A small alanine, set in a helix near the target's C-terminus, lay at the heart of this site, with phenylalanine, isoleucine and valine side chains of the starting binder gathered around it. The target was a bacterial cytochrome c domain-containing protein, and the binder a 116-residue nanobody. All structures and binding outcomes here came from computation, and none was measured.

Target sequence: MKKTAIAVIALTLFAAAGTSLRAGEAAKSAAELEKEKAMKEPFANDLGPDKLDVSAYPKEAQEGYKALQAKCTVCHTASRPLNSQFVEADGKDAGARDANAAKMMKEDADYAKSKFVWQLEGGIWQRYVKRMMNKPGCTVTKDDGKKIWTFLAHDSRARKTGANKASWKAHREKLLADFKAKFPKRYEELYAEKH

Starting nanobody: QVQLQESGGGLVQAGGSLRLSCAASGNINSNYFMGWYRQAPGKEREFVAGIISDFTVYADSVKGRFTISRDNAKNTVYLQMNSLKPEDTAVYYCAAFNFTTLNEYWGQGTQVTVSS

A model of the two together, with the target as the first chain:
């Protein structure tokens, strides 16, 4: 007679209850999960402003800024790209941009030795935009991606070099100092002087 | 609109000191970098020292000799220049840069002359 059947029923009920609790966690969208992951590993950039006045920029760069604000902030804050050390040199193609980056660093040693203030490369924003477009839940089209790249590349030269070199250096160094105070272990991982 | 007025320039012997002042009129907020620049005859304008909030930065050529400071109550930025050298001779300009709007403002300059 049936004492074994009662024990099996009780064990089945426990397994069903445990399984139903896990289903609630799987309801988050891919974009929400990616944003949570990105924000668990902060950067000094995240402590900076999340908006700019781009009214003086070329039209395509202004369109790229709007696309960045509308579509890229689903995955992380706008502060992350807007306050980055990335500078993309100007040039007609990738080779010219790489050559111009090398020339700038040769003519001004600050760009070469202050890599956490300036990371100057010919394709750094292009690669960033491609990586962002490949993230789960990203809705950035190829056309939007080109406009976002145009904005980020232009903005990086406009705000970080030339007449704004000193003000940008002060801004980045302040962000790094504030970040060290707030996240000392994370600062050591990302920014401790290694080169 | 921001207007900047420098003062405190003059003639001083090498090893001496001067204090420059930059009085700002208008709304200066935490988005402004306030800086000192200088231009010697026949040379390009170069950065000297700057301040954003309470964070200061210096050109290598002036570190340890020059000190930038701010008095928010007077809306004024100062450059204390010690151990002056003849190569510090230049017109000194105060500048304000808003790093989120790219607005920039310049004073008219004050002459500093350091004799040997």
């Amino acid at each position: 007679m049936k004492k074994t059947a009662i024990a099996v029923i009780a064990l089945t009920l426990f397994a069903a209850a445990g399984t139903s609790l896990r289903a609630g966690e799987a309801a988050k969208s891919a974009a929400e999960l990616e944003k949570e992951k990105a924000m668990k590993e902060p950067f000094a950039n995240d402590l900076g402003p999340d908006k700019l006045d781009v009214s003086a920029y070329p039209k395509e760069a202004q369109e790229g800024y709007k696309a960045l604000q509308a579509k890229c902030t689903v995955c992380h804050t706008a502060s992350r790209p807007l306050n980055s050390q990335f500078v993309e040199a100007d040039g007609k193609d990738a080779g010219a941009r790489d050559a111009n980056a090398a020339k700038m660093m040769k003519e001004d040693a600050d760009y070469a030795k202050s890599k956490f203030v300036w990371q100057l490369e010919g394709g750094i924003w292009q690669r960033y935009v491609k990586r962002m477009m490949n993230k789960p839940g990203c809705t950035v089209t190829k056309d939007d991606g080109k406009k976002i790249w145009t904005f980020l590349a232009h903005d990086s030269r406009a705000r970080k070099t030339g007449a704004n070199k000193a003000s940008w250096k002060a801004h980045r160094e302040k962000l790094l100092a504030d970040f060290k105070a707030k996240f000392p272990k994370r600062y050591e991982e990302l920014y401790a002087e290694k080169h | 609109q921001v207007q900047l007025q420098e003062s405190g320039g003059g003639l001083v012997q090498a090893g001496g000191s001067l204090r420059l002042s930059c009085a700002a009129s208008g709304n200066i907020n935490s988005n402004y970098f306030m800086g000192w620049y200088r231009q010697a005859p026949g040379k390009e304008r170069e950065f000297v020292a700057g301040i954003i909030s309470d964070f200061t930065v210096y050109a290598d050529s002036v570190k340890g000799r020059f000190t930038i400071s701010r008095d928010n109550a007077k809306n004024t930025v100062y450059l204390q220049m010690n151990s002056l050298k003849p190569e510090d001779t230049a017109v000194y300009y105060c500048a304000a840069f808003n790093f989120t709007t790219l607005n920039e403002y310049w004073g008219q300059g004050t002459q500093v002359t350091v004799s040997s």

Residues are numbered sequentially along each chain, without an antibody numbering scheme. The alanine was the target's Ala170, on a helical face running from Ala166 to Ala177. The binder met this face with Phe33 in CDR1, Phe47 in the framework, Ile52, Phe55 and Val57 in CDR2, and Phe97 and Phe99 in CDR3. CDR3 also reached the target's loop residues Pro49, Asp53 and Tyr57, along with helical Arg159. Each variant carried one mutation in the binder and was compared with the baseline, the best design up to that point.

## Variant 1: F55I

With F55I in CDR2, the nanobody was expected to be a weaker binder. Phe55 had rested against the target's Glu173, Lys174 and Ala177. Isoleucine kept Glu173 and Lys174 but touched Ala170 in place of Ala177. In CDR3, Phe99 traded the target's Pro49 for Ser167, and Thr101 lost its packing on Asp53. A shorter, branched side chain probably covered this stretch of helix less well than a flat ring. The baseline stayed unchanged.

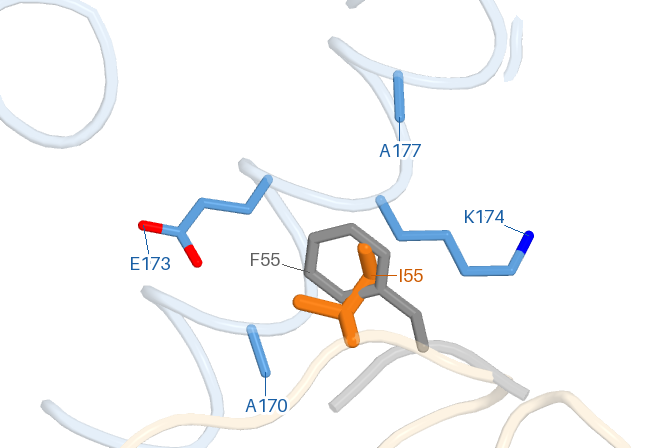
F55I beside target Ala170, Glu173, Lys174 and Ala177, with the old side chain in gray, the new one in orange and target residues in blue. The close-ups each come from a single predicted structure, whose polar contacts are dashed; the description keeps to bonds found in a majority of the models.

## Variant 2: F99Y

F99Y, in CDR3, was expected to give a far weaker binder. Phe99 had contacted the target's Pro49 and His171, bridging loop and helix, but with tyrosine no reliable complex emerged. The added hydroxyl may have lacked room or a hydrogen-bond partner there. Phenylalanine was retained.

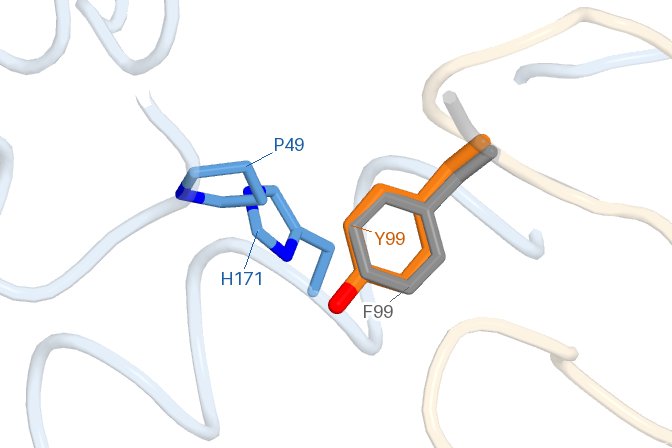
F99Y with target Pro49 and His171.

## Variant 3: T101I

The T101I variant was expected to bind about as well as the baseline. In CDR3, isoleucine lay against the target's Asp53 just as threonine had, and neighbouring Leu102 added a contact with the target's Ala158. The threonine hydroxyl therefore seemed dispensable, while extra hydrophobic surface beside an aspartate brought no evident benefit. The mutation was not kept.

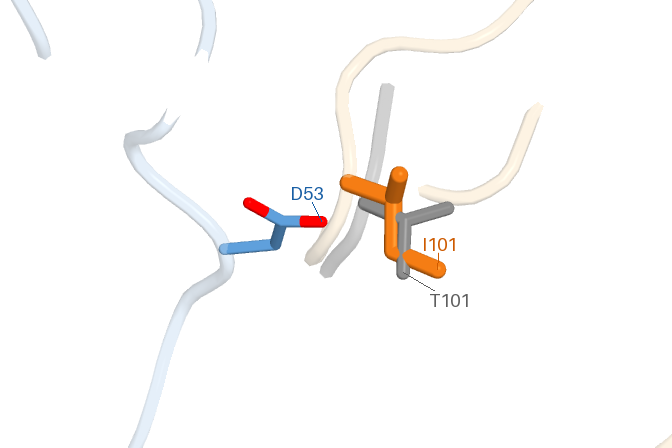
T101I next to target Asp53.

## Variant 4: T101Y

At the same position, T101Y was expected to make a much weaker binder. Threonine had sat against the target's Asp53, whereas the tyrosine variant could not be placed on the target with confidence. Since isoleucine had been tolerated, the ring's bulk was a plausible cause. Thr101 remained.

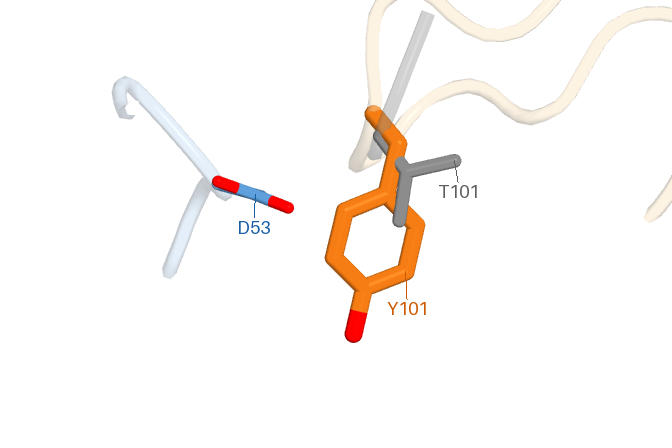
T101Y next to target Asp53.

## Variant 5: F97Y

F97Y produced a design expected to be a stronger binder. Phe97, in CDR3, had leaned on the target's Ser167, while tyrosine only grazed Arg159, Asn164 and Ser167. Elsewhere, Phe99 moved from the target's Pro49 to Ser167, and Thr101 loosened from Asp53. A hydroxyl might suit these polar surroundings, but no new hydrogen bond appeared, and the contacts did not explain the gain. This variant became the baseline.

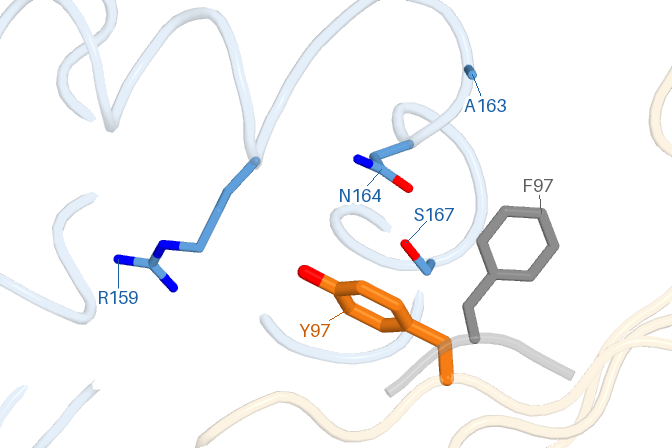
F97Y among target Arg159, Ala163, Asn164 and Ser167.

## Variant 6: F55N

A far weaker binder was expected from F55N. Asparagine kept the phenylalanine's contacts with the target's Glu173 and Lys174 and formed a hydrogen bond to the backbone of Ala170, but lost Ala177. Glutamate and lysine have nonpolar stems beneath their charged tips, and the new bond apparently could not replace a ring lying across them. Phe55 stayed.

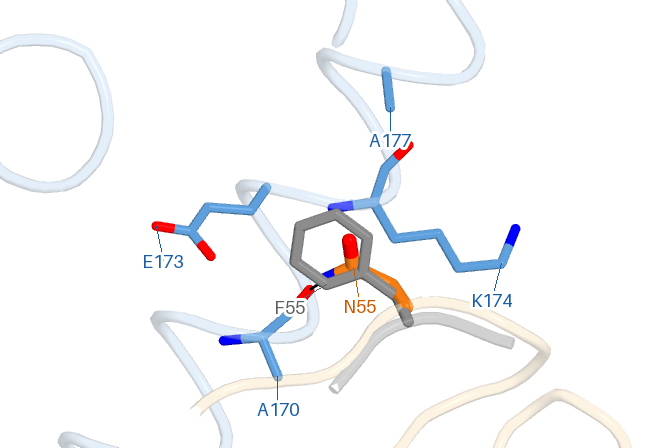
F55N with target Ala170, Glu173, Lys174 and Ala177.

## Variant 7: T100Y

After T100Y in CDR3, the nanobody was expected to be a much weaker binder. Thr100 had nestled against the target's Pro49 and made a backbone-to-backbone hydrogen bond with Asp53. Tyrosine left the binding mode unresolved. Such a bond needs the two chains precisely aligned, and replacing the compact threonine may have disturbed that fit. The mutation was dropped.

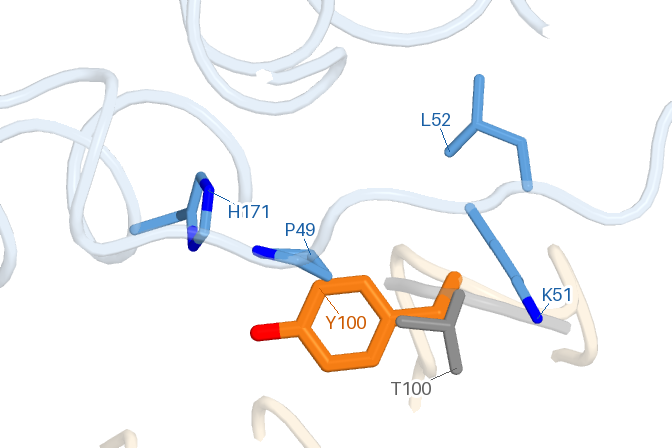
T100Y near target Pro49, Lys51, Leu52 and His171.

## Variant 8: F99L

The design carrying F99L was expected to be a stronger binder. In the baseline, Phe99 touched the target's Ser167 and His171, and leucine kept only His171. Together with the tyrosine result, this suggested a confined spot better suited to a smaller nonpolar side chain, although the contacts alone did not show why. F99L joined F97Y in the baseline.

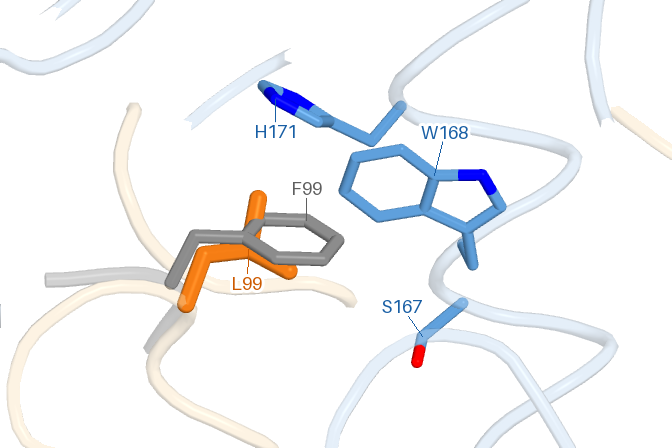
F99L with target Ser167, Trp168 and His171.

## Variant 9: T101S

T101S was expected to make neither a stronger nor a weaker binder. Threonine by now only brushed the target's Asp53, and serine did likewise. This fitted the view that the side chain contributed little, provided it was not bulky. The baseline kept threonine.

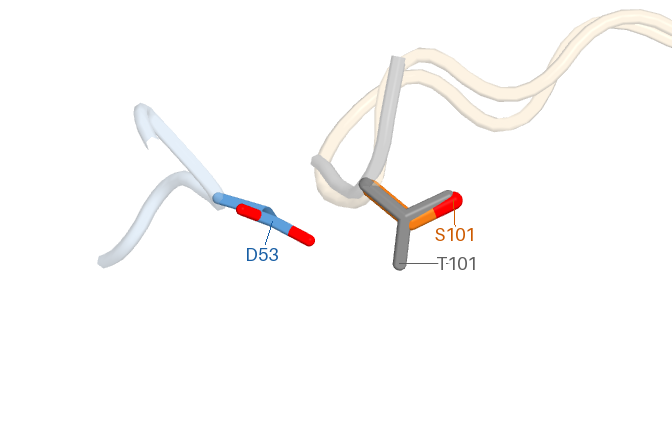
T101S next to target Asp53.

## Variant 10: I52L

In CDR2, I52L was expected to yield a stronger binder. Isoleucine had contacted the target's Ala170 and Lys174, and leucine held both while also reaching His171. Nearby, the binder's Val57 gained contacts with the target's Ala166 and Lys169. Leucine is the same size as isoleucine but branches farther from the backbone, which probably let CDR2 settle more snugly on the helix. The baseline now carried I52L, F97Y and F99L.

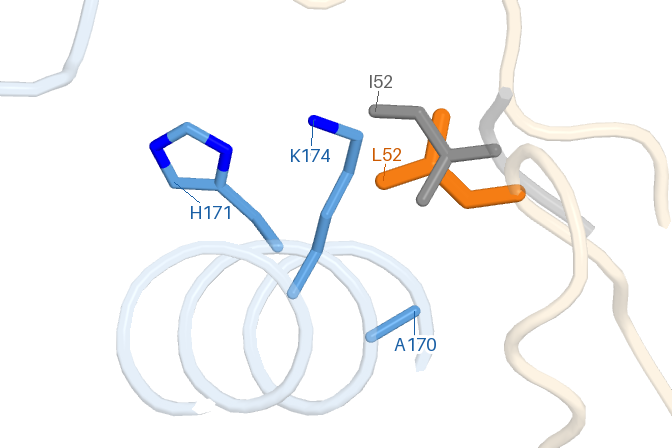
I52L against target Ala170, His171 and Lys174.

## Variant 11: F33A

The CDR1 mutation F33A was expected to leave a far weaker binder. Phe33 had covered the target's Ala166, Ser167 and Ala170, and with alanine no dependable binding position was found. These small target residues offer a shallow surface where a ring can approach the helix closely, and a methyl group presumably left a gap. Phe33 was retained.

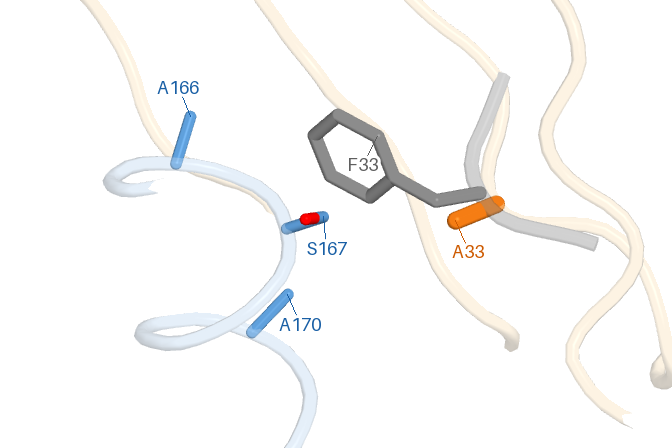
F33A, laid onto the earlier design's pose, with target Ala166, Ser167 and Ala170.

## Variant 12: F33L

With F33L, a much weaker binder was expected. The ring's packing on the target's Ala166, Ser167 and Ala170 again gave way to an uncertain complex. Leucine is sizeable and hydrophobic, so the patch seemed to need the breadth or flatness of a ring as well. The baseline did not change.

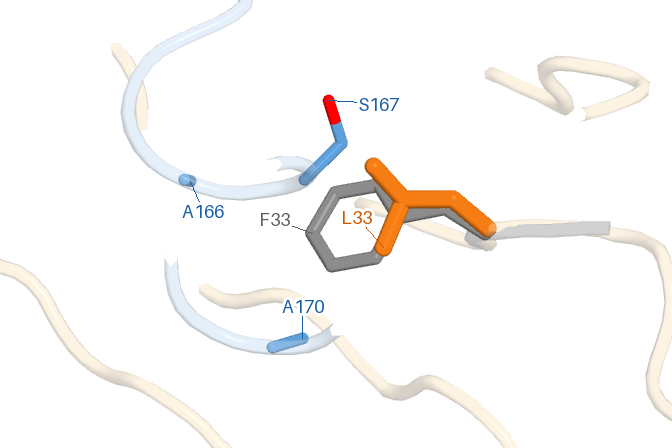
F33L, laid onto the earlier design's pose, with target Ala166, Ser167 and Ala170.

## Variant 13: T100N

T100N was expected to result in a far weaker binder. No convincing arrangement replaced threonine's contact with the target's Pro49 and its backbone bond to Asp53. Asparagine is much smaller than tyrosine, so bulk alone was an unlikely explanation for both results. Both lack threonine's branch beside the backbone, which may have shaped the loop and fitted the proline. Thr100 stayed.

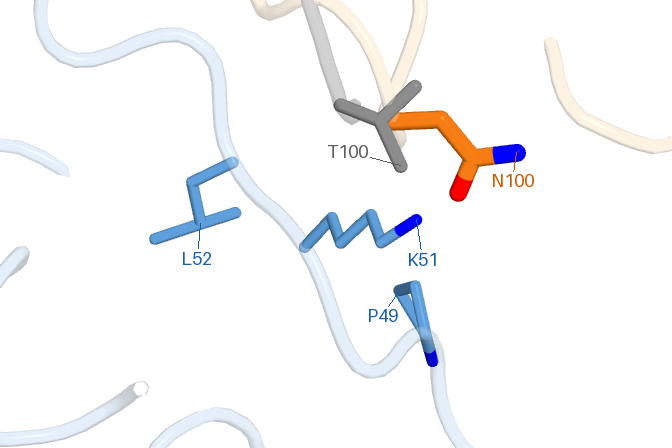
T100N near target Pro49, Lys51 and Leu52.

## Variant 14: T56Y

For T56Y in CDR2, predicted binding was essentially unchanged. Threonine had made only glancing contact with the target's Glu173, and tyrosine made no consistent contact at all. The side chain probably pointed away from the interface, and the mutation was not carried forward.

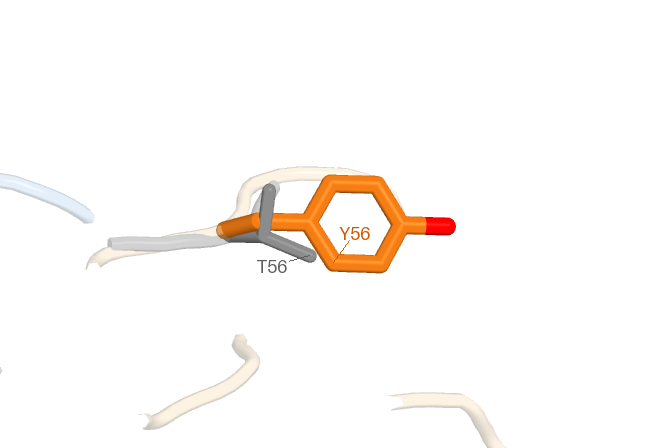
T56Y, with no target residue close enough to be drawn.

## Variant 15: F55D

F55D was expected to be a much weaker binder. Phenylalanine had spanned the target's Glu173, Lys174 and Ala177, but aspartate gave no trustworthy complex. Although it might have paired with Lys174, it removed the nonpolar ring and would have put a negative charge near Glu173. Phe55 remained.

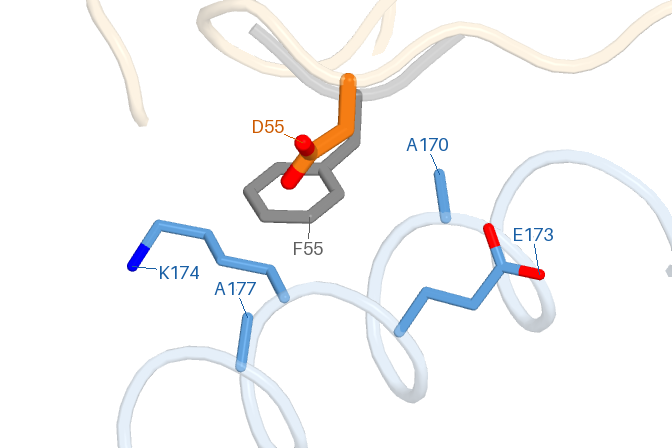
F55D, laid onto the earlier design's pose, with target Ala170, Glu173, Lys174 and Ala177.

## What the predictions favor

The best design was variant 10, carrying I52L+F97Y+F99L. It was expected to be a far stronger binder than the starting nanobody, and its interface was modelled with confidence.

Final nanobody: QVQLQESGGGLVQAGGSLRLSCAASGNINSNYFMGWYRQAPGKEREFVAGILSDFTVYADSVKGRFTISRDNAKNTVYLQMNSLKPEDTAVYYCAAYNLTTLNEYWGQGTQVTVSS

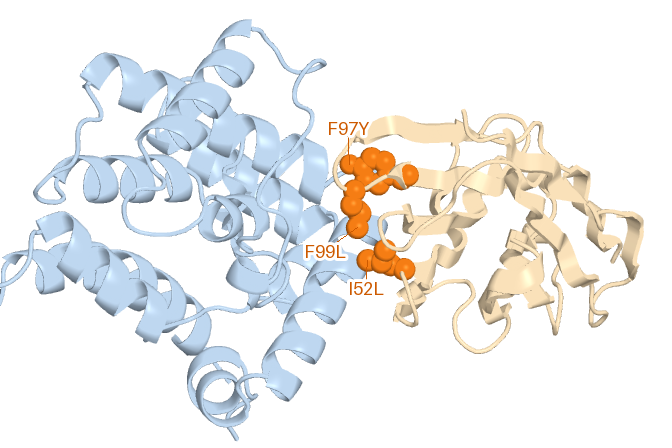
The final complex, with the target in pale blue, the binder in pale orange and the side chains that differ from the start as orange spheres.

The predictions favored close nonpolar packing along the target's helix. Phenylalanine was preferred at binder position 33, over the target's Ala166, Ser167 and Ala170, and at position 55, across Glu173, Lys174 and Ala177. Leucine was preferred at binder positions 52 and 99, both against the target's His171. Tyrosine suited position 97, which in the final model rested on the target's polar Asn164 and Ser167.

At the target's loop, the predictions favored keeping the binder's Thr100, with its contact to Pro49 and backbone bond to Asp53. The binder's Phe47, Ser53, Val57 and Leu102 completed the interface but were never varied. Binder positions 56 and 101 offered no gain in the variants tried.

The changes to avoid, by these predictions, were smaller side chains at binder positions 33 and 55, especially polar or acidic ones at 55, along with tyrosine at 99, 100 or 101 and asparagine at 100.